The surface covered by the binder was mostly helical, with neighbouring loops, and mixed exposed hydrophobic side chains with charged groups and backbone available for hydrogen bonding. It belonged to a DUF4406 domain-containing protein from an unclassified Mesorhizobium. The structures and binding outcomes described here were all computed, and none was measured.

Target sequence: MDAKVIYLAGPMRGYPEFNYPAFINAAHKLRLAGFMVLNPAEVNHHSSGIRACMTVDMAMICQQAEGIVLLPGWEGSSGARAEVALAECIGIPVKLISEVL

Starting minibinder, 90 residues: SIDFIFRNLLASLLGQLKVLKKRSPPKDQKIIRKAMKKVEKIMRGEETAEEVLEIIREIRELMEQVEGVYPLIFESIDELERMVEEELAQ

In the starting model, binder helix 1 ran from the target's G34, past R31, L32 and H28, to Y20 and the stretch from A41 to H45. The binder's Y70, in a loop, and L72, in helix 4, lay against target I24. Every swap below was in the binder.

K18R+K22P+L72F underperformed the start by a wide margin in silico. No reliable complex emerged, so the new contacts were unknown. Binder K22 had hydrogen-bonded to the backbone of target A41 and N44; proline cannot do this and tends to break helices. That was a plausible cause, though the bulkier F72 and the swap at the peripheral position 18 could not be excluded.

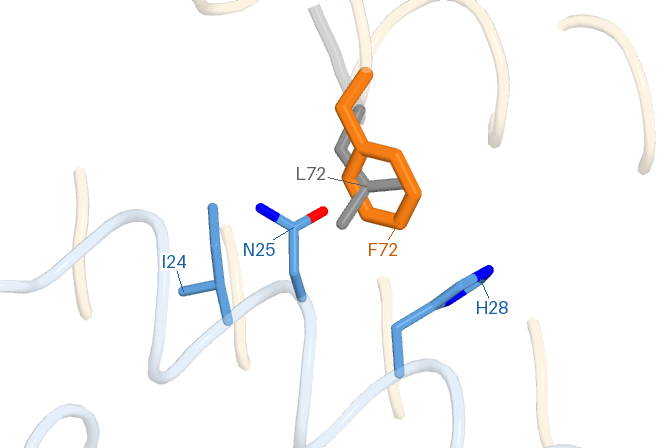
L72F overlaid on the earlier design's pose near target I24, N25 and H28, with the old side chain gray, the new one orange and target residues blue. Throughout, dashed lines are the polar contacts of just the one model drawn; a bond that most other predictions lack is treated as absent in the text.

With R23V+L72V+S76T, predicted affinity rose. Binder V23 gave up the salt bridge to target E17 but stayed against Y20. In helix 4, V72 kept target I24 and H28 while releasing N25, and T76 rested on H28, which serine had only grazed. Binder K22 also gained a hydrogen bond to target Y20, and N8 one to the F35 backbone. Compact, branched side chains may have let the helices seat better. This became the best design so far, and all three swaps were carried forward.

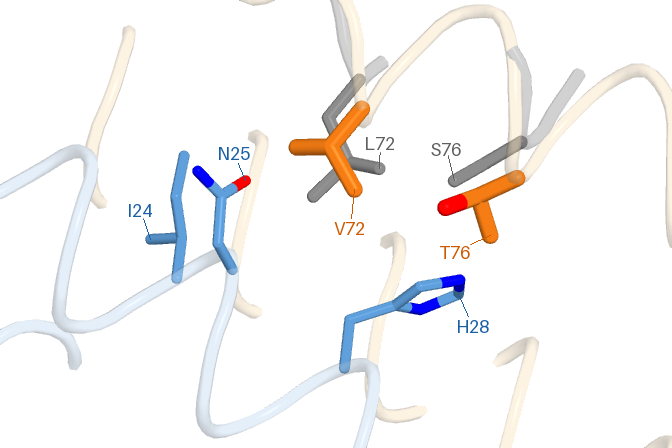
L72V and S76T beside target I24, N25 and H28.

N8Y+L9F+K18L gave a large predicted loss. Binder Y8 still hydrogen-bonded to the target's F35 backbone but no longer to that of R31. F9 remained on target L32, and position 18 remained marginal. Binder F4 also came off target G34, suggesting that the added rings displaced this end of helix 1.

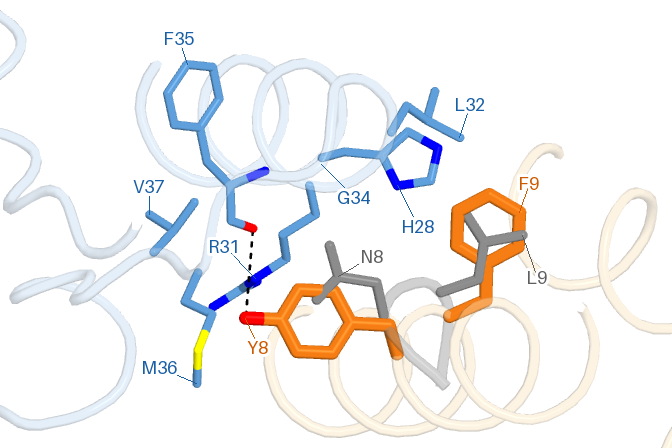
N8Y and L9F with target R31, L32, F35 and their neighbours.

The predicted effect of N8F+K22R+V23T+E79D was strongly negative. Binder F8 spread over target R31, G34, F35 and M36, but lacked asparagine's hydrogen bonds to the backbone. R22 kept lysine's partners and added the target's E42 backbone, while T23 drew away from Y20. The shorter D79 lost its hydrogen bond to target H28, as did binder S12 and Q16. Extra packing apparently could not replace these polar contacts.

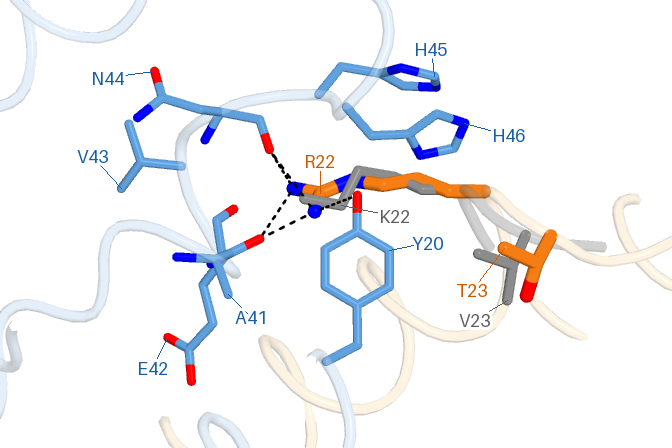
K22R and V23T near target Y20 and the stretch from A41 to H46.

Predicted binding was far weaker for L9M+S12L+Y70R, and the binder could not be placed reliably. Its S12 had hydrogen-bonded to target H28, which a leucine side chain cannot do. Y70 had hydrogen-bonded to target E17 while covering P21 and I24, a combination that arginine may have struggled to reproduce.

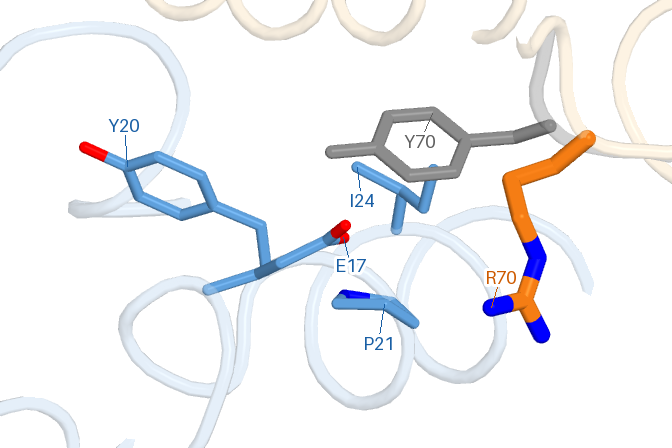
Y70R superimposed on the earlier design's pose, with target E17, Y20, P21 and I24.

N8W+Q16S+V72R+T76N also underperformed badly in silico, leaving the binding geometry uncertain. The swaps replaced binder N8, with its bonds to the target backbone, and Q16, V72 and T76, which all met target H28. Placing a long, charged arginine where valine had covered target I24 was one likely cost.

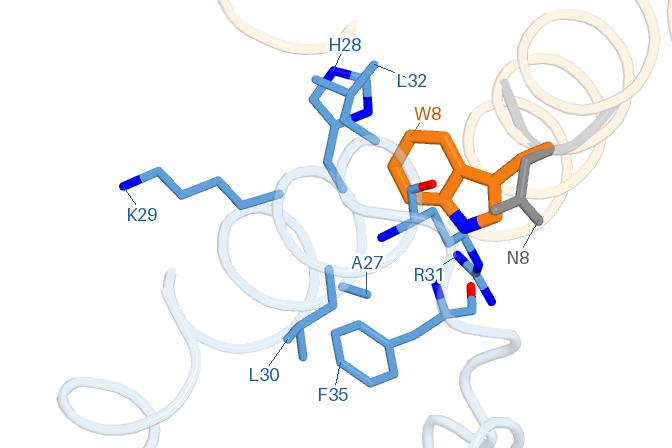
N8W laid onto the earlier design's pose near target R31, L32 and F35.

For L9M+S12L+K18R, predicted affinity fell steeply, again without a dependable model of the complex. Binder Y70 was intact this time, so its removal was not needed for such a drop. Suspicion fell on the repeated pair facing target L32 and H28, although M9 and L12 were never tested apart.

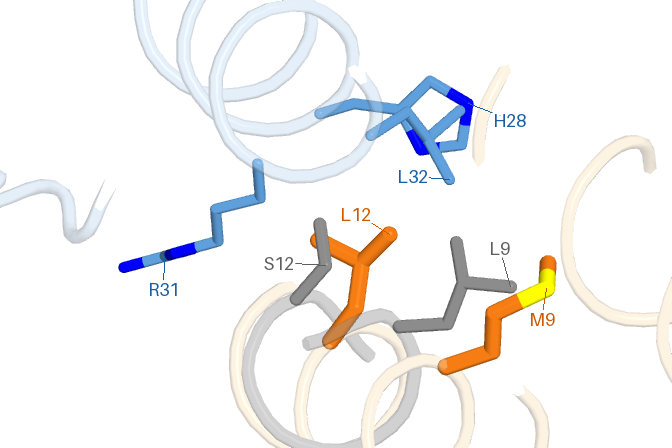
S12L and L9M beside target H28, R31 and L32.

L9V+V19N+K22R+V23I produced a large predicted loss and no trustworthy binding arrangement. Binder V19 had nestled among target Y20, I24, A41 and E42. Asparagine would bring a polar amide into that partly hydrophobic site, probably at a cost, but the other swaps also altered interface residues.

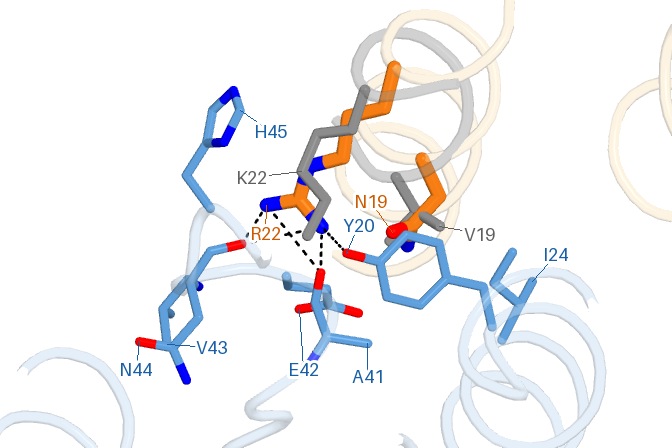
K22R and V19N with target Y20, I24 and A41 through H45.

K22E+V23M+Y70H had a sharply negative predicted effect, and its contacts could not be determined. Glutamate at binder position 22 could not donate lysine's hydrogen bonds to the target's backbone carbonyls, and would put negative charge near target E42. The smaller H70 may also have fallen short of target E17.

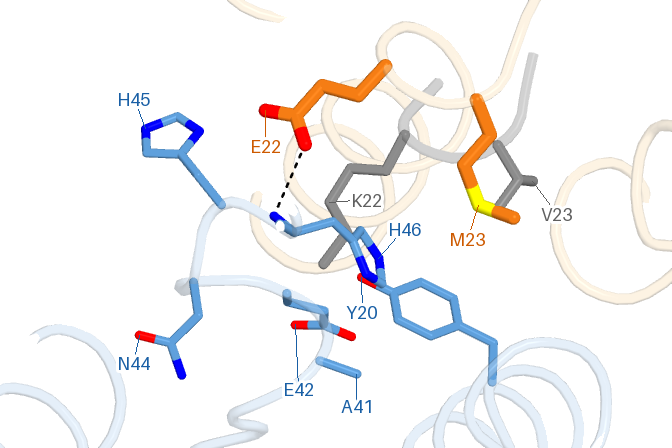
K22E and V23M near target Y20, A41, E42, N44 and H45.

I5L+L9I+E54K+G68N outperformed the best design so far in silico. Binder L5 settled on target L32, which isoleucine had hardly reached, and I9 kept L32 while adding R31. Binder F4 gained target M36, although Q16 lost its hydrogen bond to H28. K54 and N68 made no lasting target contact. A closer hydrophobic fit around L32 was the likeliest explanation, though no swap was isolated. All four were kept in the new best design so far.

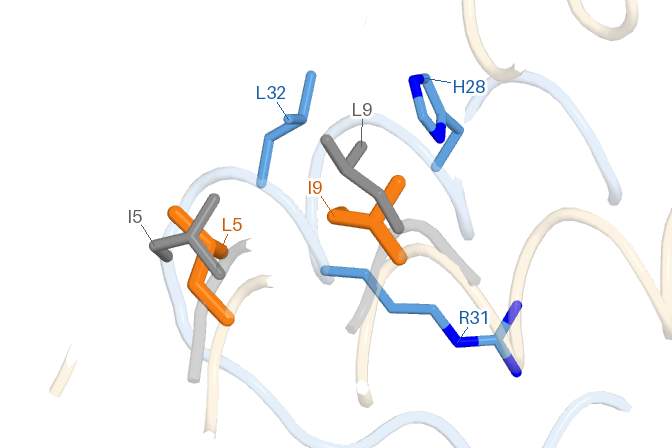
L9I and I5L with target H28, R31 and L32.

L5I+N8H+V19I+V72I gave a predicted loss. Binder I5 left target L32, and H8 touched R31 and G34 without asparagine's hydrogen bonds to the backbone. I19 kept valine's partners and I72 added target N25, but binder Y70 lost E17 and P21. The slightly larger side chains may have shifted that loop.

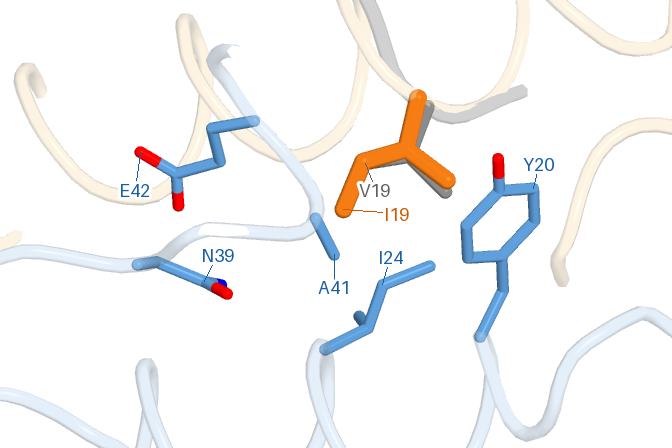
V19I among target Y20, I24, N39, A41 and E42.

D3S+F6M+E87K left predicted binding essentially unchanged. None of these binder positions held a steady contact with the target before or after, which was consistent with the neutral result. The swaps were not kept.

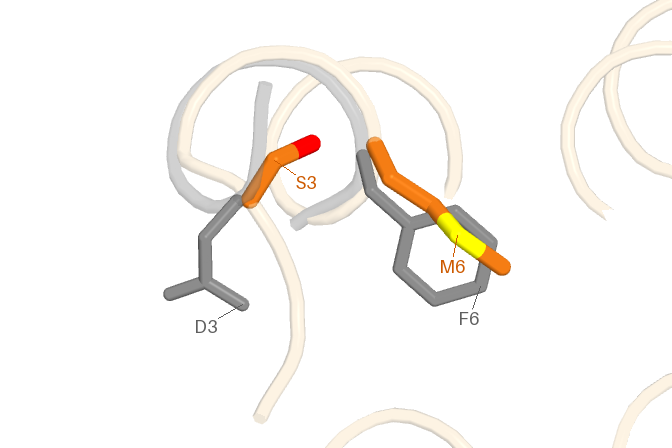
D3S and F6M, with no target residue close enough to be drawn.

Predicted affinity fell a long way with N8R+G15N+Y70L, and no convincing complex was obtained. The design removed binder N8's hydrogen bonds to the target backbone and Y70's to target E17. It also added a side chain at binder position 15, where glycine had sat just within reach of target E42 and room may have been limited.

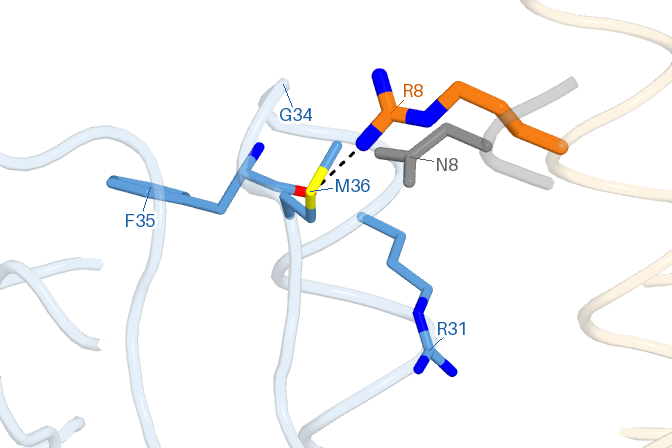
N8R near target R31, G34, F35 and M36.

K22R+Y70L+V72L+E79A underperformed heavily in silico. Binder R22 hydrogen-bonded to the backbone of target A41, E42 and N44 but lost Y20. L70 made none of tyrosine's contacts, A79 no longer reached target L32, and binder T76 lost its hydrogen bond to H28. L72 regained target N25, apparently too little to offset the loosening around it.

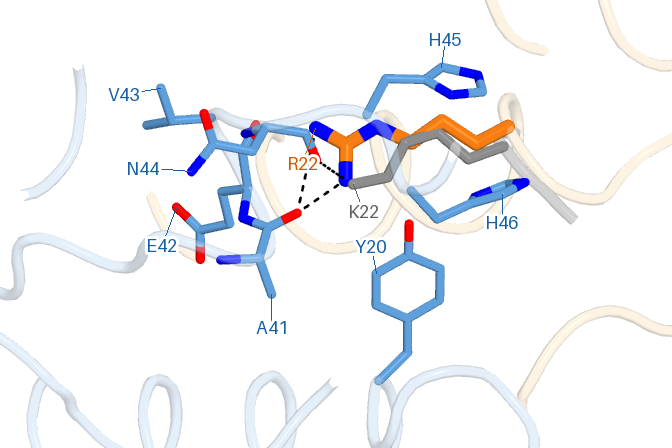
K22R with target Y20 and A41 through H46.

The predicted loss from L5I+S12Y+Q16F was large. Binder Y12 leaned on target R31 without serine's hydrogen bonds to H28 and R31, while F16 covered I24 and H28. I5 again left target L32, binder F4 lost G34 and M36, and N8 lost its bond to the R31 backbone. The rings may have propped helix 1 away from the surface.

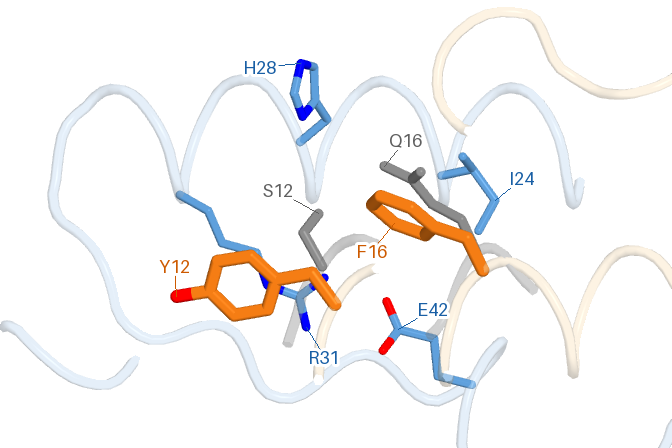
Q16F and S12Y beside target I24, H28, R31 and E42.

Q16D+V19L+K22R+E79A made predicted binding much weaker. Binder D16 touched target I24 but brought its negative charge close to E42, a probable repulsion. A79 again lost target L32. L19 and R22 retained the earlier partners, with R22 adding target H46, so the contacts gave little reason to blame those two.

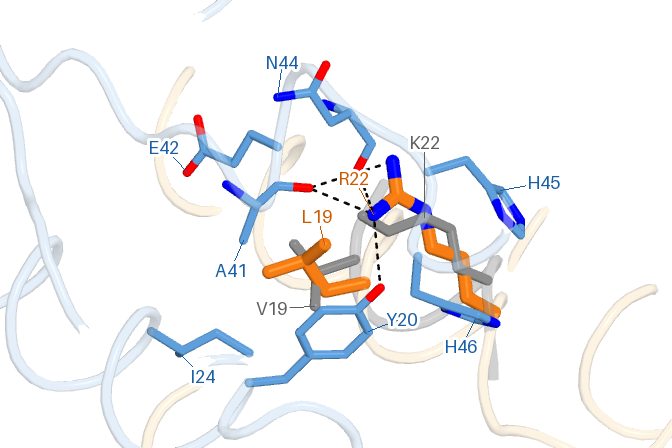
K22R and V19L near target Y20, I24, E42, H45 and H46.

For V19I+K22L+V72L+T76S, the predicted effect was negative. Binder I19 kept valine's partners, but L22 retained only target H45, having no amino group to bond to Y20 or the backbone. L72 lost target I24, and S76 all but left H28. Binder F4, L5 and N8 lost contacts too, suggesting a shift along the whole of helix 1.

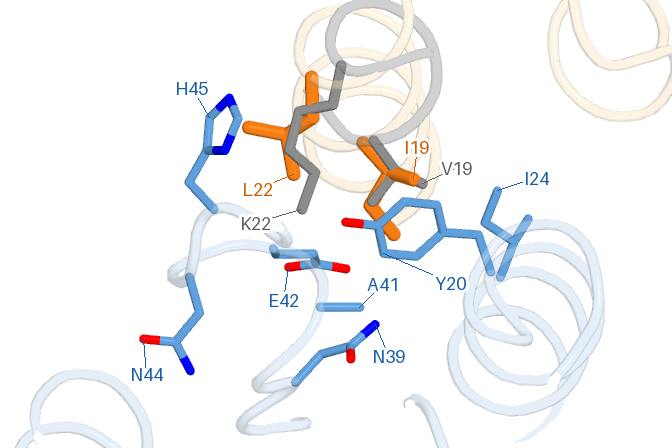
V19I and K22L with target Y20, I24, A41, E42, N44 and H45.

I2M+D3S+A11V+M83V gave a predicted gain. Binder V11 reached target R31, with which alanine had made no steady contact, plausibly resting on the arginine's hydrocarbon stem. Binder S12 also settled against target H28, and Q16 against I24. M2, S3 and V83 stayed clear of the target, and D3S had already appeared in a neutral design. V11 was therefore the likeliest contributor, though indirect effects remained possible. All four swaps were kept.

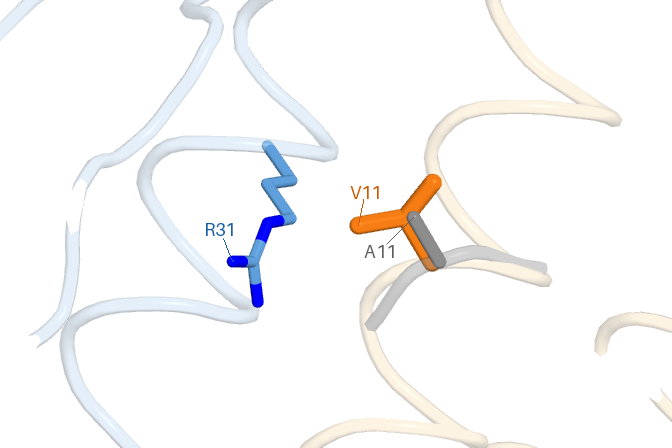
A11V beside target R31.

That design was the best overall, with a confidently modelled interface and predicted binding far stronger than at the start. It combined R23V+L72V+S76T, I5L+L9I+E54K+G68N and I2M+D3S+A11V+M83V.

Final sequence: SMSFLFRNILVSLLGQLKVLKKVSPPKDQKIIRKAMKKVEKIMRGEETAEEVLKIIREIRELMEQVENVYPVIFETIDELERVVEEELAQ

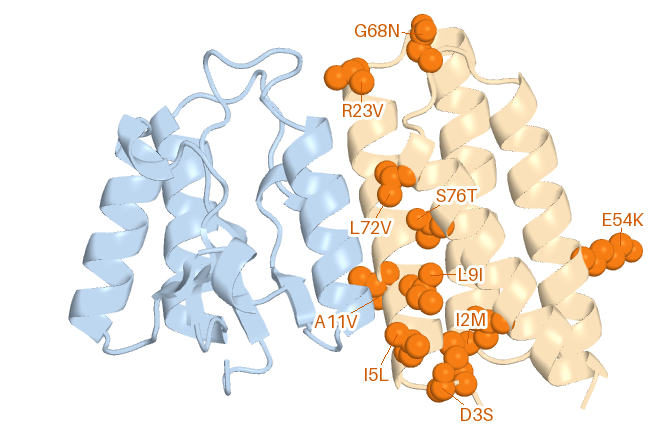
The whole final complex, with the target pale blue, the binder pale orange and the side chains that differ from the start as orange spheres.

On this target, the predictions favored modest hydrophobic side chains fitted around well-placed hydrogen bonds, although swaps always came in groups and each preference was an inference. Near the start of helix 1, they favored binder F4 on target G34 and M36, L5 and I9 on L32, and V11 on R31. Between these, the small polar N8 bonded to the backbone of target R31 and F35, and S12 to H28 and R31. Further along, binder Q16 lay on target I24, V19 sat among Y20, I24, A41 and E42, and V23 rested on Y20. Binder K22 supplied hydrogen bonds to target Y20 and the backbone of A41 and N44. From the loop and helix 4, the predictions favored the ring and hydroxyl of binder Y70 for target P21, I24 and E17, a compact V72 on I24 and H28, and T76 and E79 as hydrogen-bond partners for H28.

The predictions disfavored designs with larger side chains at binder positions 8, 12, 19 or 72, a shortened one at 79, or any tested replacement of K22 or Y70, including the conservative K22R. Acidic residues near target E42 and proline within helix 1 also looked best avoided. Added bulk repeatedly accompanied weaker predicted binding when it came at the expense of existing hydrogen bonds.